Engineer: What surface does the nanobody cover on this DUF1476 domain-containing protein from Hyphomicrobiales?

Analyst: A helical patch, with hydrophobic side chains flanked by charged ones. All structures and binding changes here are computed, not measured.

Engineer: The target is: MTTFDKREEAFEKQFVMDEELKFKAAARRNRLLGLWAAERLGLAGTEADSYARQVVVAEFDEGGDNAVVAKVNGDLAAKGVNPGEEEIRARMDELMAKAVAQVKAGL

The starting nanobody is: QVQLQESGGGLVQAGGSLRVSCAASGRTSEILKSAWFRQAPGKEREFLAAMVGRAFIKYGDSVRGRFTISRDYAKNSVDLQLDGLRPEDTAVYYCAAGDSIDLDWGPDEFDYWGQGTQVTVSS

Co-folded model of the target and the binder:
């Protein structure tokens, strides 16, 4: 096995790991967003956890950050909390940094 | 509770194809990830493929390019298309499901298991 072969193999393993990190971070971000929204919906304990799971699933079953934003914004608006989609997206950006850190730390 | 049932196993000639299906029943809305494993006599259970939601699919190294995991939403099943079969693919094929989004593919990460379906590949 040459040095080139070992470098190529290491590069491929890192590429796969980056995709899994991206997936884990996005899922964690959406769970954190769901918990944030659950508090404002008056949910606690098991109900808050269930809601956060629904937010995570919204991206994976319906696709995209747009589906997550629409769900959270709509649920909050129905409860009279009207942040608007821009505020929800800003919150998601803030939570992404926290989510990446948590996933890297194995949390 | 979630119940899983595999089907589609059987005897096939080397080079042939087979489709195994995993039907889920019960509280299936709690399933966040699904996977296929296999176990040949005298070997440990081997990860083949997994699906998390619609977005993430992972294949085991030994089957990449030959097996295809897919979901049939009308039948509420997760299928594994087995192409280019070889005698060493002979095994019991197991369906598994879990309610976690963790990307760990060990058997311990799955809460629900089917009874398995036998796939036998003749030379």

Numbering runs sequentially along each chain, without an antibody scheme. Edited residues are the binder's; their contact partners are the target's.

The first round changes L to F at position 32, R to M at 54, F to K at 56 and I to N at 101. L32 grazes target R53 and V57, R54 grazes F60 and D61, F56 rests on E20 and F23, and I101 on V56. Is binding more or less avid?

Analyst: Less avid, the model suggests, with no reliable pose. Polar replacements at 56 and 101 may spoil hydrophobic packing, but no edit is isolated. The start remains the running best.

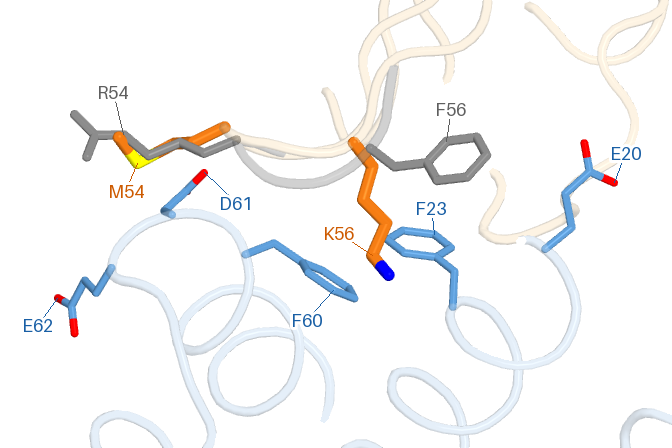
R to M at position 54 and F to K at 56, overlaid on the earlier pose near target E20, F23 and F60, with old side chains gray, new ones orange and target residues blue. Throughout, dashed lines are the polar contacts of just the one model drawn; only those that persist from model to model count as bonds in the text.

Engineer: Next, G to W at position 53 in CDR2 and D to W at 99 in CDR3. G53 skims target F60 and D61; D99 makes a backbone hydrogen bond to R53. Your estimate?

Analyst: Binding strengthens, by this estimate, and both edits stay. W53 lies against target V57, F60 and D61, and W99 against R53. The pose shifts, losing binder K58's salt bridge to E20, but the broad rings probably compensate by burying more surface.

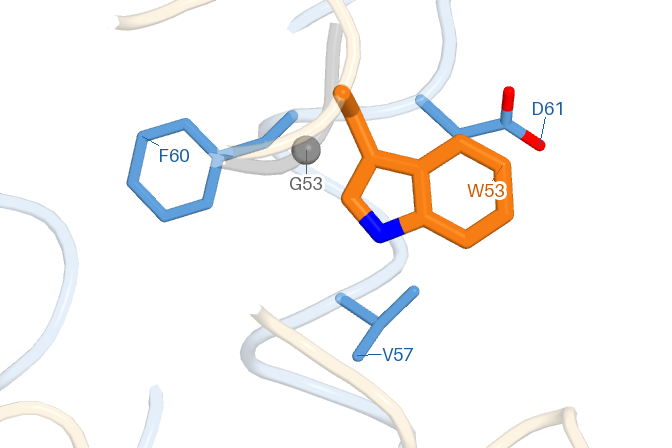
G to W at position 53, beside target V57, F60 and D61.

Engineer: Now L to Y at position 32, R to N at 54, A to K at 55 and F to Y at 56. L32 contacts target V56, V57 and F60; R54 bonds with F60, D61 and E62; A55 touches F60; F56 brushes E20. Is this variant worse than the running best?

Analyst: No, it is predicted to bind better, and becomes the running best. Y32 and K55 keep their predecessors' partners, N54 lets go, and Y56 covers target E19, E20 and F23. The pose shifts again, restoring K58's salt bridge. Wider aromatic coverage may help, though the edits share the credit.

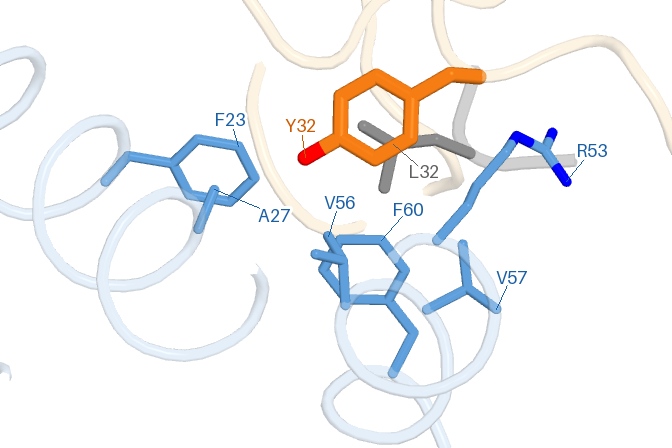
L to Y at position 32, near target V56, V57 and F60.

Engineer: W53 sits on target V57 and F60. Is W to L at position 53 tolerated?

Analyst: No, predicted affinity falls sharply and the pose becomes uncertain. Leucine is hydrophobic too, so the ring's size and flatness probably matter. W53 stays.

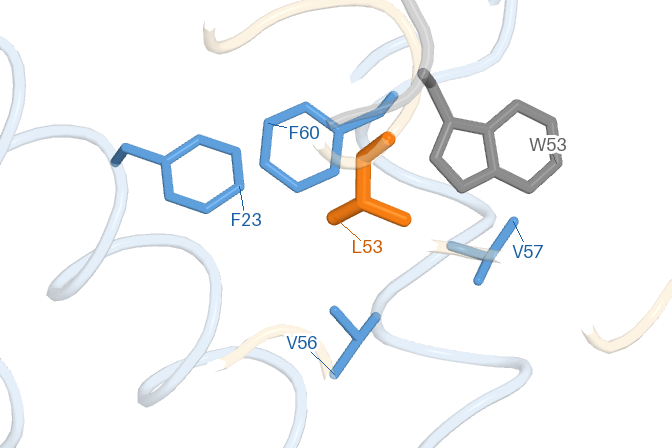
W to L at position 53, near target V57 and F60.

Engineer: Take I to V at position 101 and D to Y at 104. I101 contacts target A27, R31 and V56; D104 forms a salt bridge with K24. Does the modelled complex tighten or loosen?

Analyst: It loosens in the model, so neither is kept. V101 no longer reaches A27, and Y104 trades the salt bridge for a hydrogen bond to L107's backbone. Either loss could be responsible.

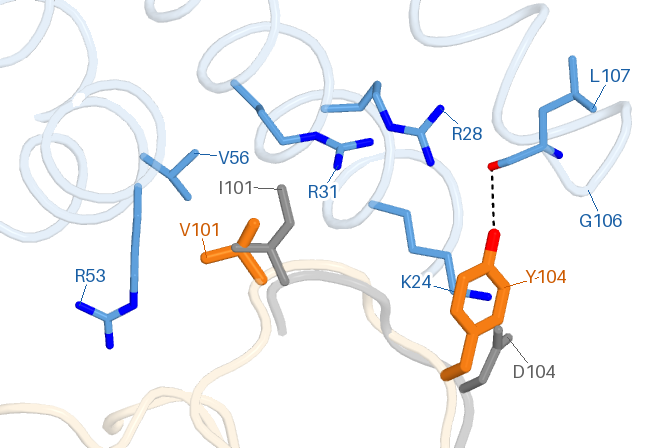
I to V at position 101 and D to Y at 104, near target K24, R31, V56 and L107.

Engineer: Then E to G at position 30, Y to L at 32, K to A at 55 and Y to F at 56. E30 has a backbone hydrogen bond to target R53; Y32 covers V56, V57 and F60; K55 touches F60; Y56 covers E19, E20 and F23. More or less avid?

Analyst: Much less avid, by prediction, with no dependable pose. Trimming several contacting side chains together probably removes too much support.

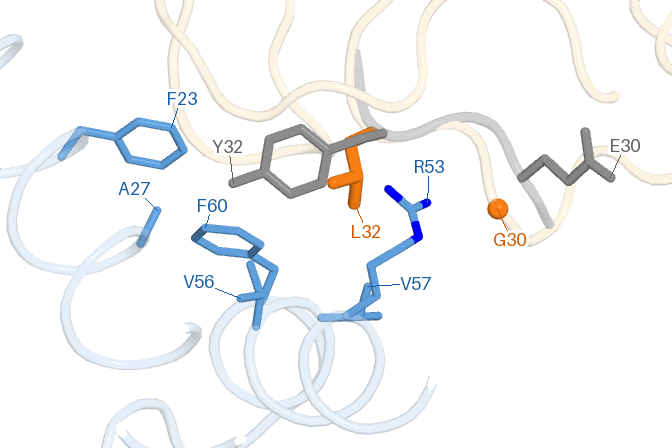
Y to L at position 32 and E to G at 30, near target R53, V56, V57 and F60.

Engineer: What do you estimate for Y to N at position 56 and I to H at 101? Y56 lies on target E19, E20 and F23, and I101 on A27, R31 and V56.

Analyst: Binding weakens greatly, by this estimate, and no convincing pose emerges. Both replacements are more polar and may cover these surfaces poorly.

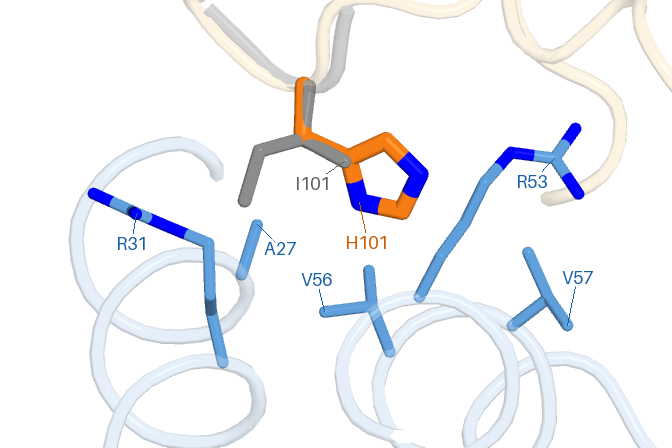
I to H at position 101, overlaid on the earlier pose near target A27, R31 and V56.

Engineer: Consider S to N at position 29 and V to M at 52. S29 makes a backbone hydrogen bond to target R53; V52 nestles against F23 and F60. Is that worse than the running best?

Analyst: Yes, far worse in the prediction, with the pose unresolved. Methionine may crowd the phenylalanines, though the CDR1 edit could also be responsible.

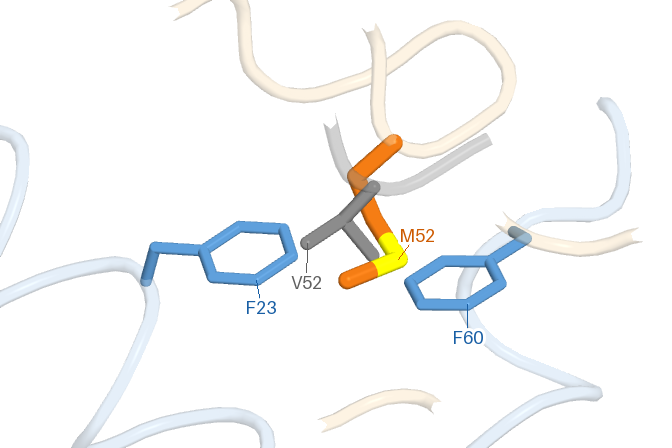
V to M at position 52, beside target F23 and F60.

Engineer: Are I to T at position 57 and E to G at 109 tolerated? Neither original residue holds a steady contact.

Analyst: Yes, predicted affinity even improves, and both carry forward. The new residues make no lasting contact either, and binder D104 loses its salt bridge to K24. The contacts don't explain the gain.

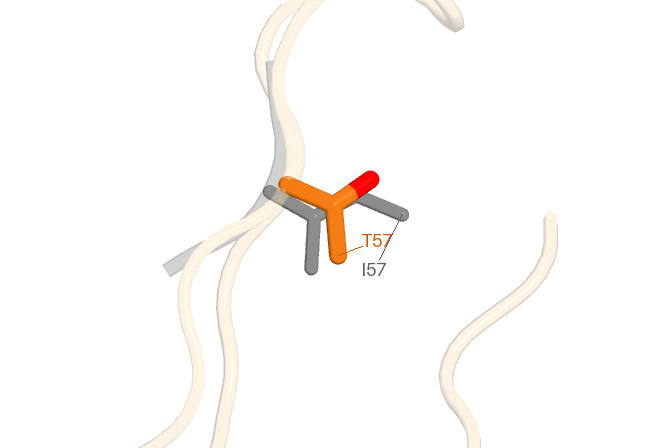
I to T at position 57, with no target residue close enough to draw.

Engineer: Next, Y to W at position 56 and L to A at 103. Y56 now hydrogen-bonds to target E20 while resting on it and F23; L103 contacts F23 and K24. Tighter or looser?

Analyst: The modelled complex loosens, so the running best stands. W56 keeps the packing without the hydrogen bond, and A103 touches only K24. Losing either that bond or the cover over F23 could explain it.

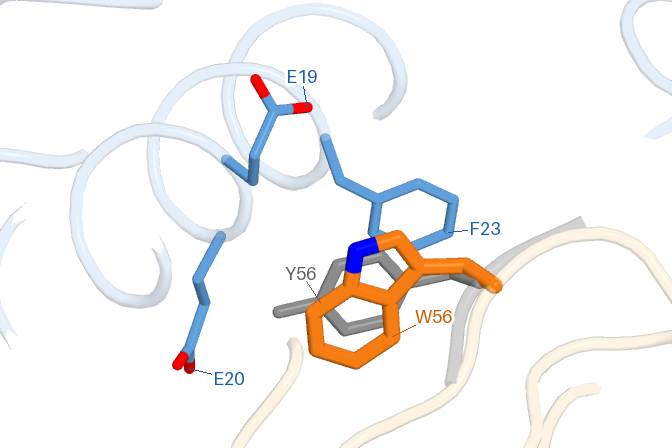
Y to W at position 56, with the old binder overlaid on the new pose, near target E19, E20 and F23.

Engineer: S100 only grazes target R53. After S to Q at position 100, is binding more or less avid?

Analyst: Less avid, the model suggests. Q100 finds no stable partner. So faint a lost contact explains little; the small serine may simply suit the loop.

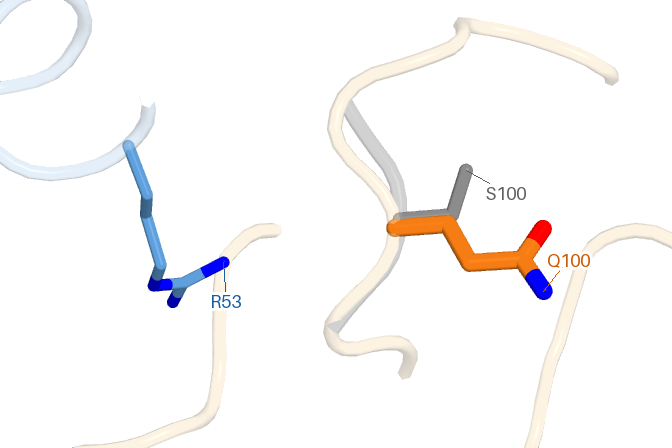
S to Q at position 100, near target R53.

Engineer: Your estimate for Y to V at position 56, where tyrosine bonds to target E20 and covers F23?

Analyst: Binding weakens severely, by this estimate, leaving no trustworthy pose. Valine has no hydroxyl for E20 and is probably too short to replace the ring.

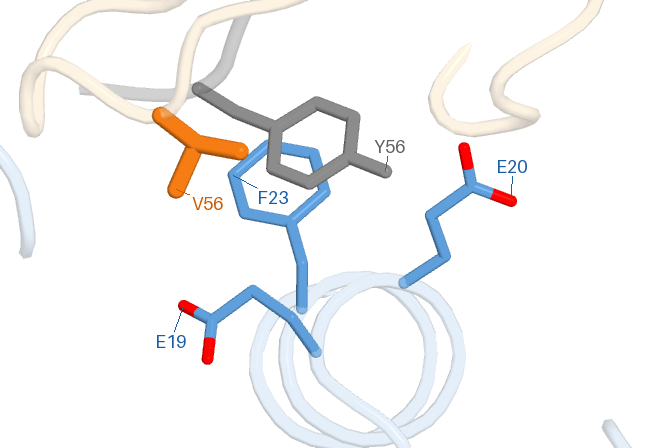
Y to V at position 56, near target E19, E20 and F23.

Engineer: Now Y to L at position 32, W to R at 53, Y to F at 56 and W to T at 99. Y32 and W53 cover target V57 and F60, with Y32 also on V56; Y56 holds E20 and F23; W99 lies along and bonds to R53. Worse than the running best?

Analyst: Yes, predicted binding is far worse. The binder's new R53 forms a salt bridge with target D61 but leaves V57. L32 misses V56, F56 cannot hydrogen-bond to E20, and T99 keeps only the backbone bond. An added charge pair apparently cannot offset these losses.

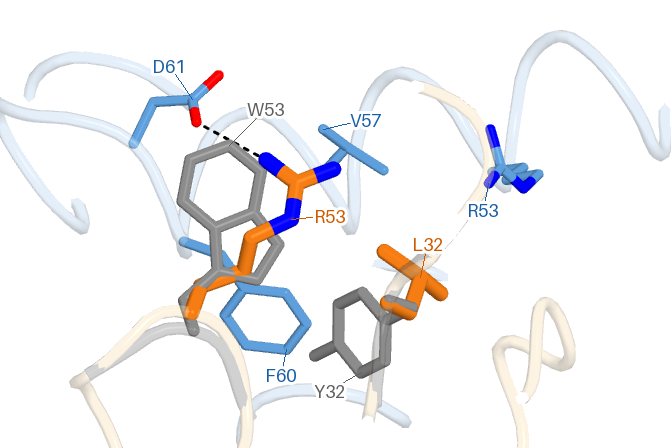
Y to L at position 32 and W to R at 53, with the old binder overlaid on the new pose, near target V57, F60 and D61.

Engineer: Are Y to F at position 32 and K to A at 55 tolerated? Y32 spans target V56, V57 and F60; K55 leans on F60.

Analyst: No, much of the predicted affinity is lost. A55 still touches F60, but F32 slips off V57 and binder V52 off F60. Tyrosine's hydroxyl or lysine's long chain may help seat this cluster.

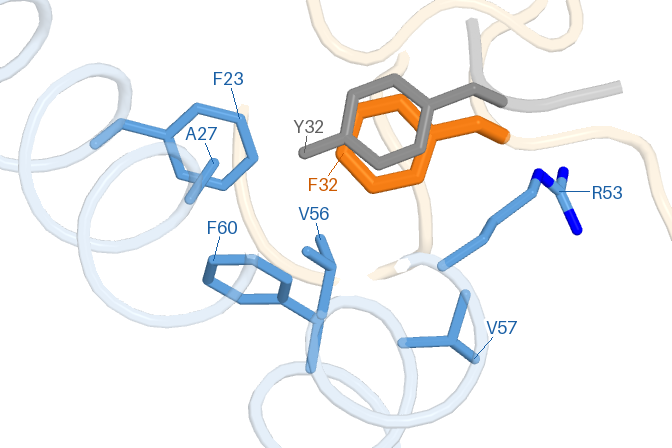
Y to F at position 32, near target V56, V57 and F60.

Engineer: Does Y to R at position 56, replacing the tyrosine on target E20 and F23, tighten or loosen the complex?

Analyst: The modelled complex loosens greatly, with no settled pose. Arginine could in principle pair with E20, so the site seems to need a ring more than a complementary charge.

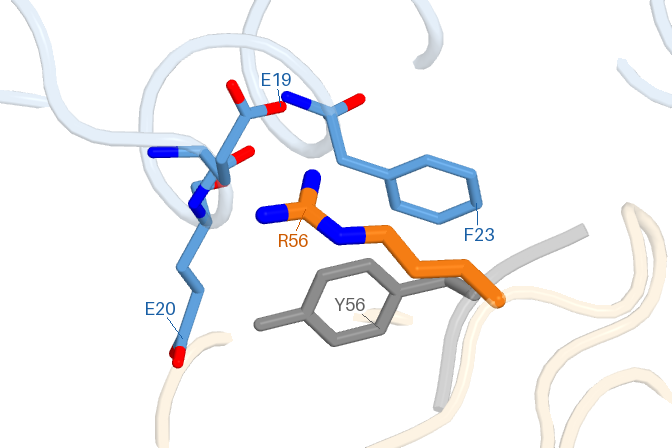
Y to R at position 56, overlaid on the earlier pose near target E19, E20 and F23.

Engineer: K33, in CDR1, has no lasting target contact. After K to Q at position 33, more or less avid?

Analyst: Much more avid, by prediction, giving a new running best. Q33 stays out of contact too, but binder K55 gains target F23, W99 gains V56 while losing its backbone bond to R53, and I101 moves from V56 to R28. Removing a charge may let the loops settle better, an indirect effect.

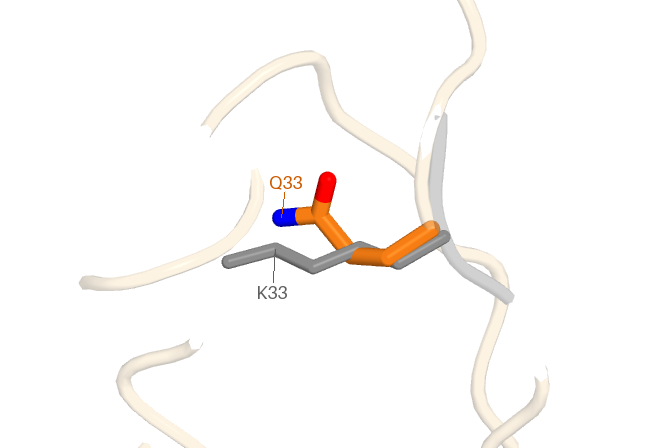
K to Q at position 33, with no target residue close enough to draw.

Engineer: W105 hydrogen-bonds to target E20. Your estimate for W to P at position 105?

Analyst: Binding weakens sharply, by this estimate. P105 loses touch with the target, and binder Y56's hydrogen bond to E20 also disappears. Proline has no hydrogen to donate and may distort CDR3.

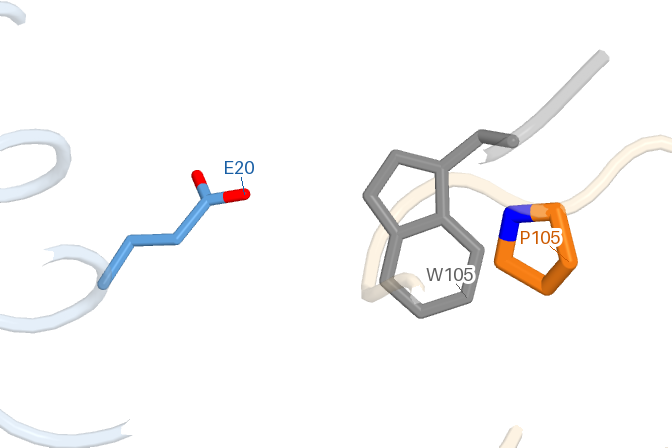
W to P at position 105, near target E20.

Engineer: Take Y to F at position 32, K to Y at 55, Y to F at 56 and L to V at 103. Y32 covers target V56, V57 and F60; K55 spans F23 and F60; Y56 holds E20 and F23; L103 contacts F23 and K24. Worse than the running best?

Analyst: Yes, far worse in the model. F32 adds F23 and Y55 keeps lysine's partners, but F56 loses the E20 hydrogen bond, and both it and V103 leave F23. Binder V52 also loses F60. Those losses probably outweigh the new contacts.

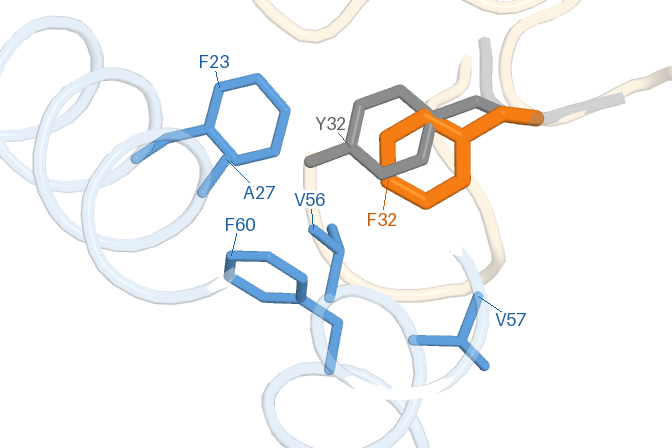
Y to F at position 32, near target F23, V56, V57 and F60.

Engineer: Which design is best overall?

Analyst: The one from round 16, which also carries the edits of rounds 2, 3 and 9. It is predicted to bind far better than the start, with a confident interface: QVQLQESGGGLVQAGGSLRVSCAASGRTSEIYQSAWFRQAPGKEREFLAAMVWNKYTKYGDSVRGRFTISRDYAKNSVDLQLDGLRPEDTAVYYCAAGWSIDLDWGPDGFDYWGQGTQVTVSS

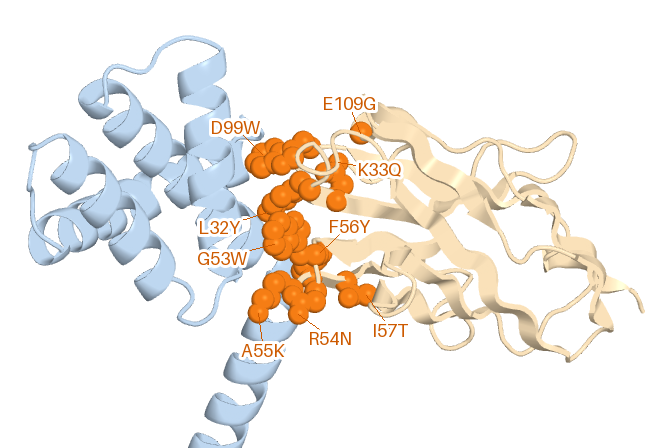
The final complex, with the target pale blue, the binder pale orange and side chains differing from the start as orange spheres.

Engineer: What does this target want from a binder?

Analyst: The predictions favor covering target F23, V56, V57 and F60 with large aromatics at binder positions 32, 53 and 99, supported by compact V52 and the long chain of K55. Target E20 suits hydrogen bonds from Y56 and W105 and a salt bridge from K58. In CDR3, I101 and L103 supply aliphatic packing along the helix from F23 to R31, while D102 pairs with R28. Away from the contacts, neutral Q33 is favored over lysine.

The predictions argue against shrinking W53, putting valine or arginine at 56, glutamine at 100 or proline at 105. Every variant replacing Y32 also fares worse, although always alongside other edits.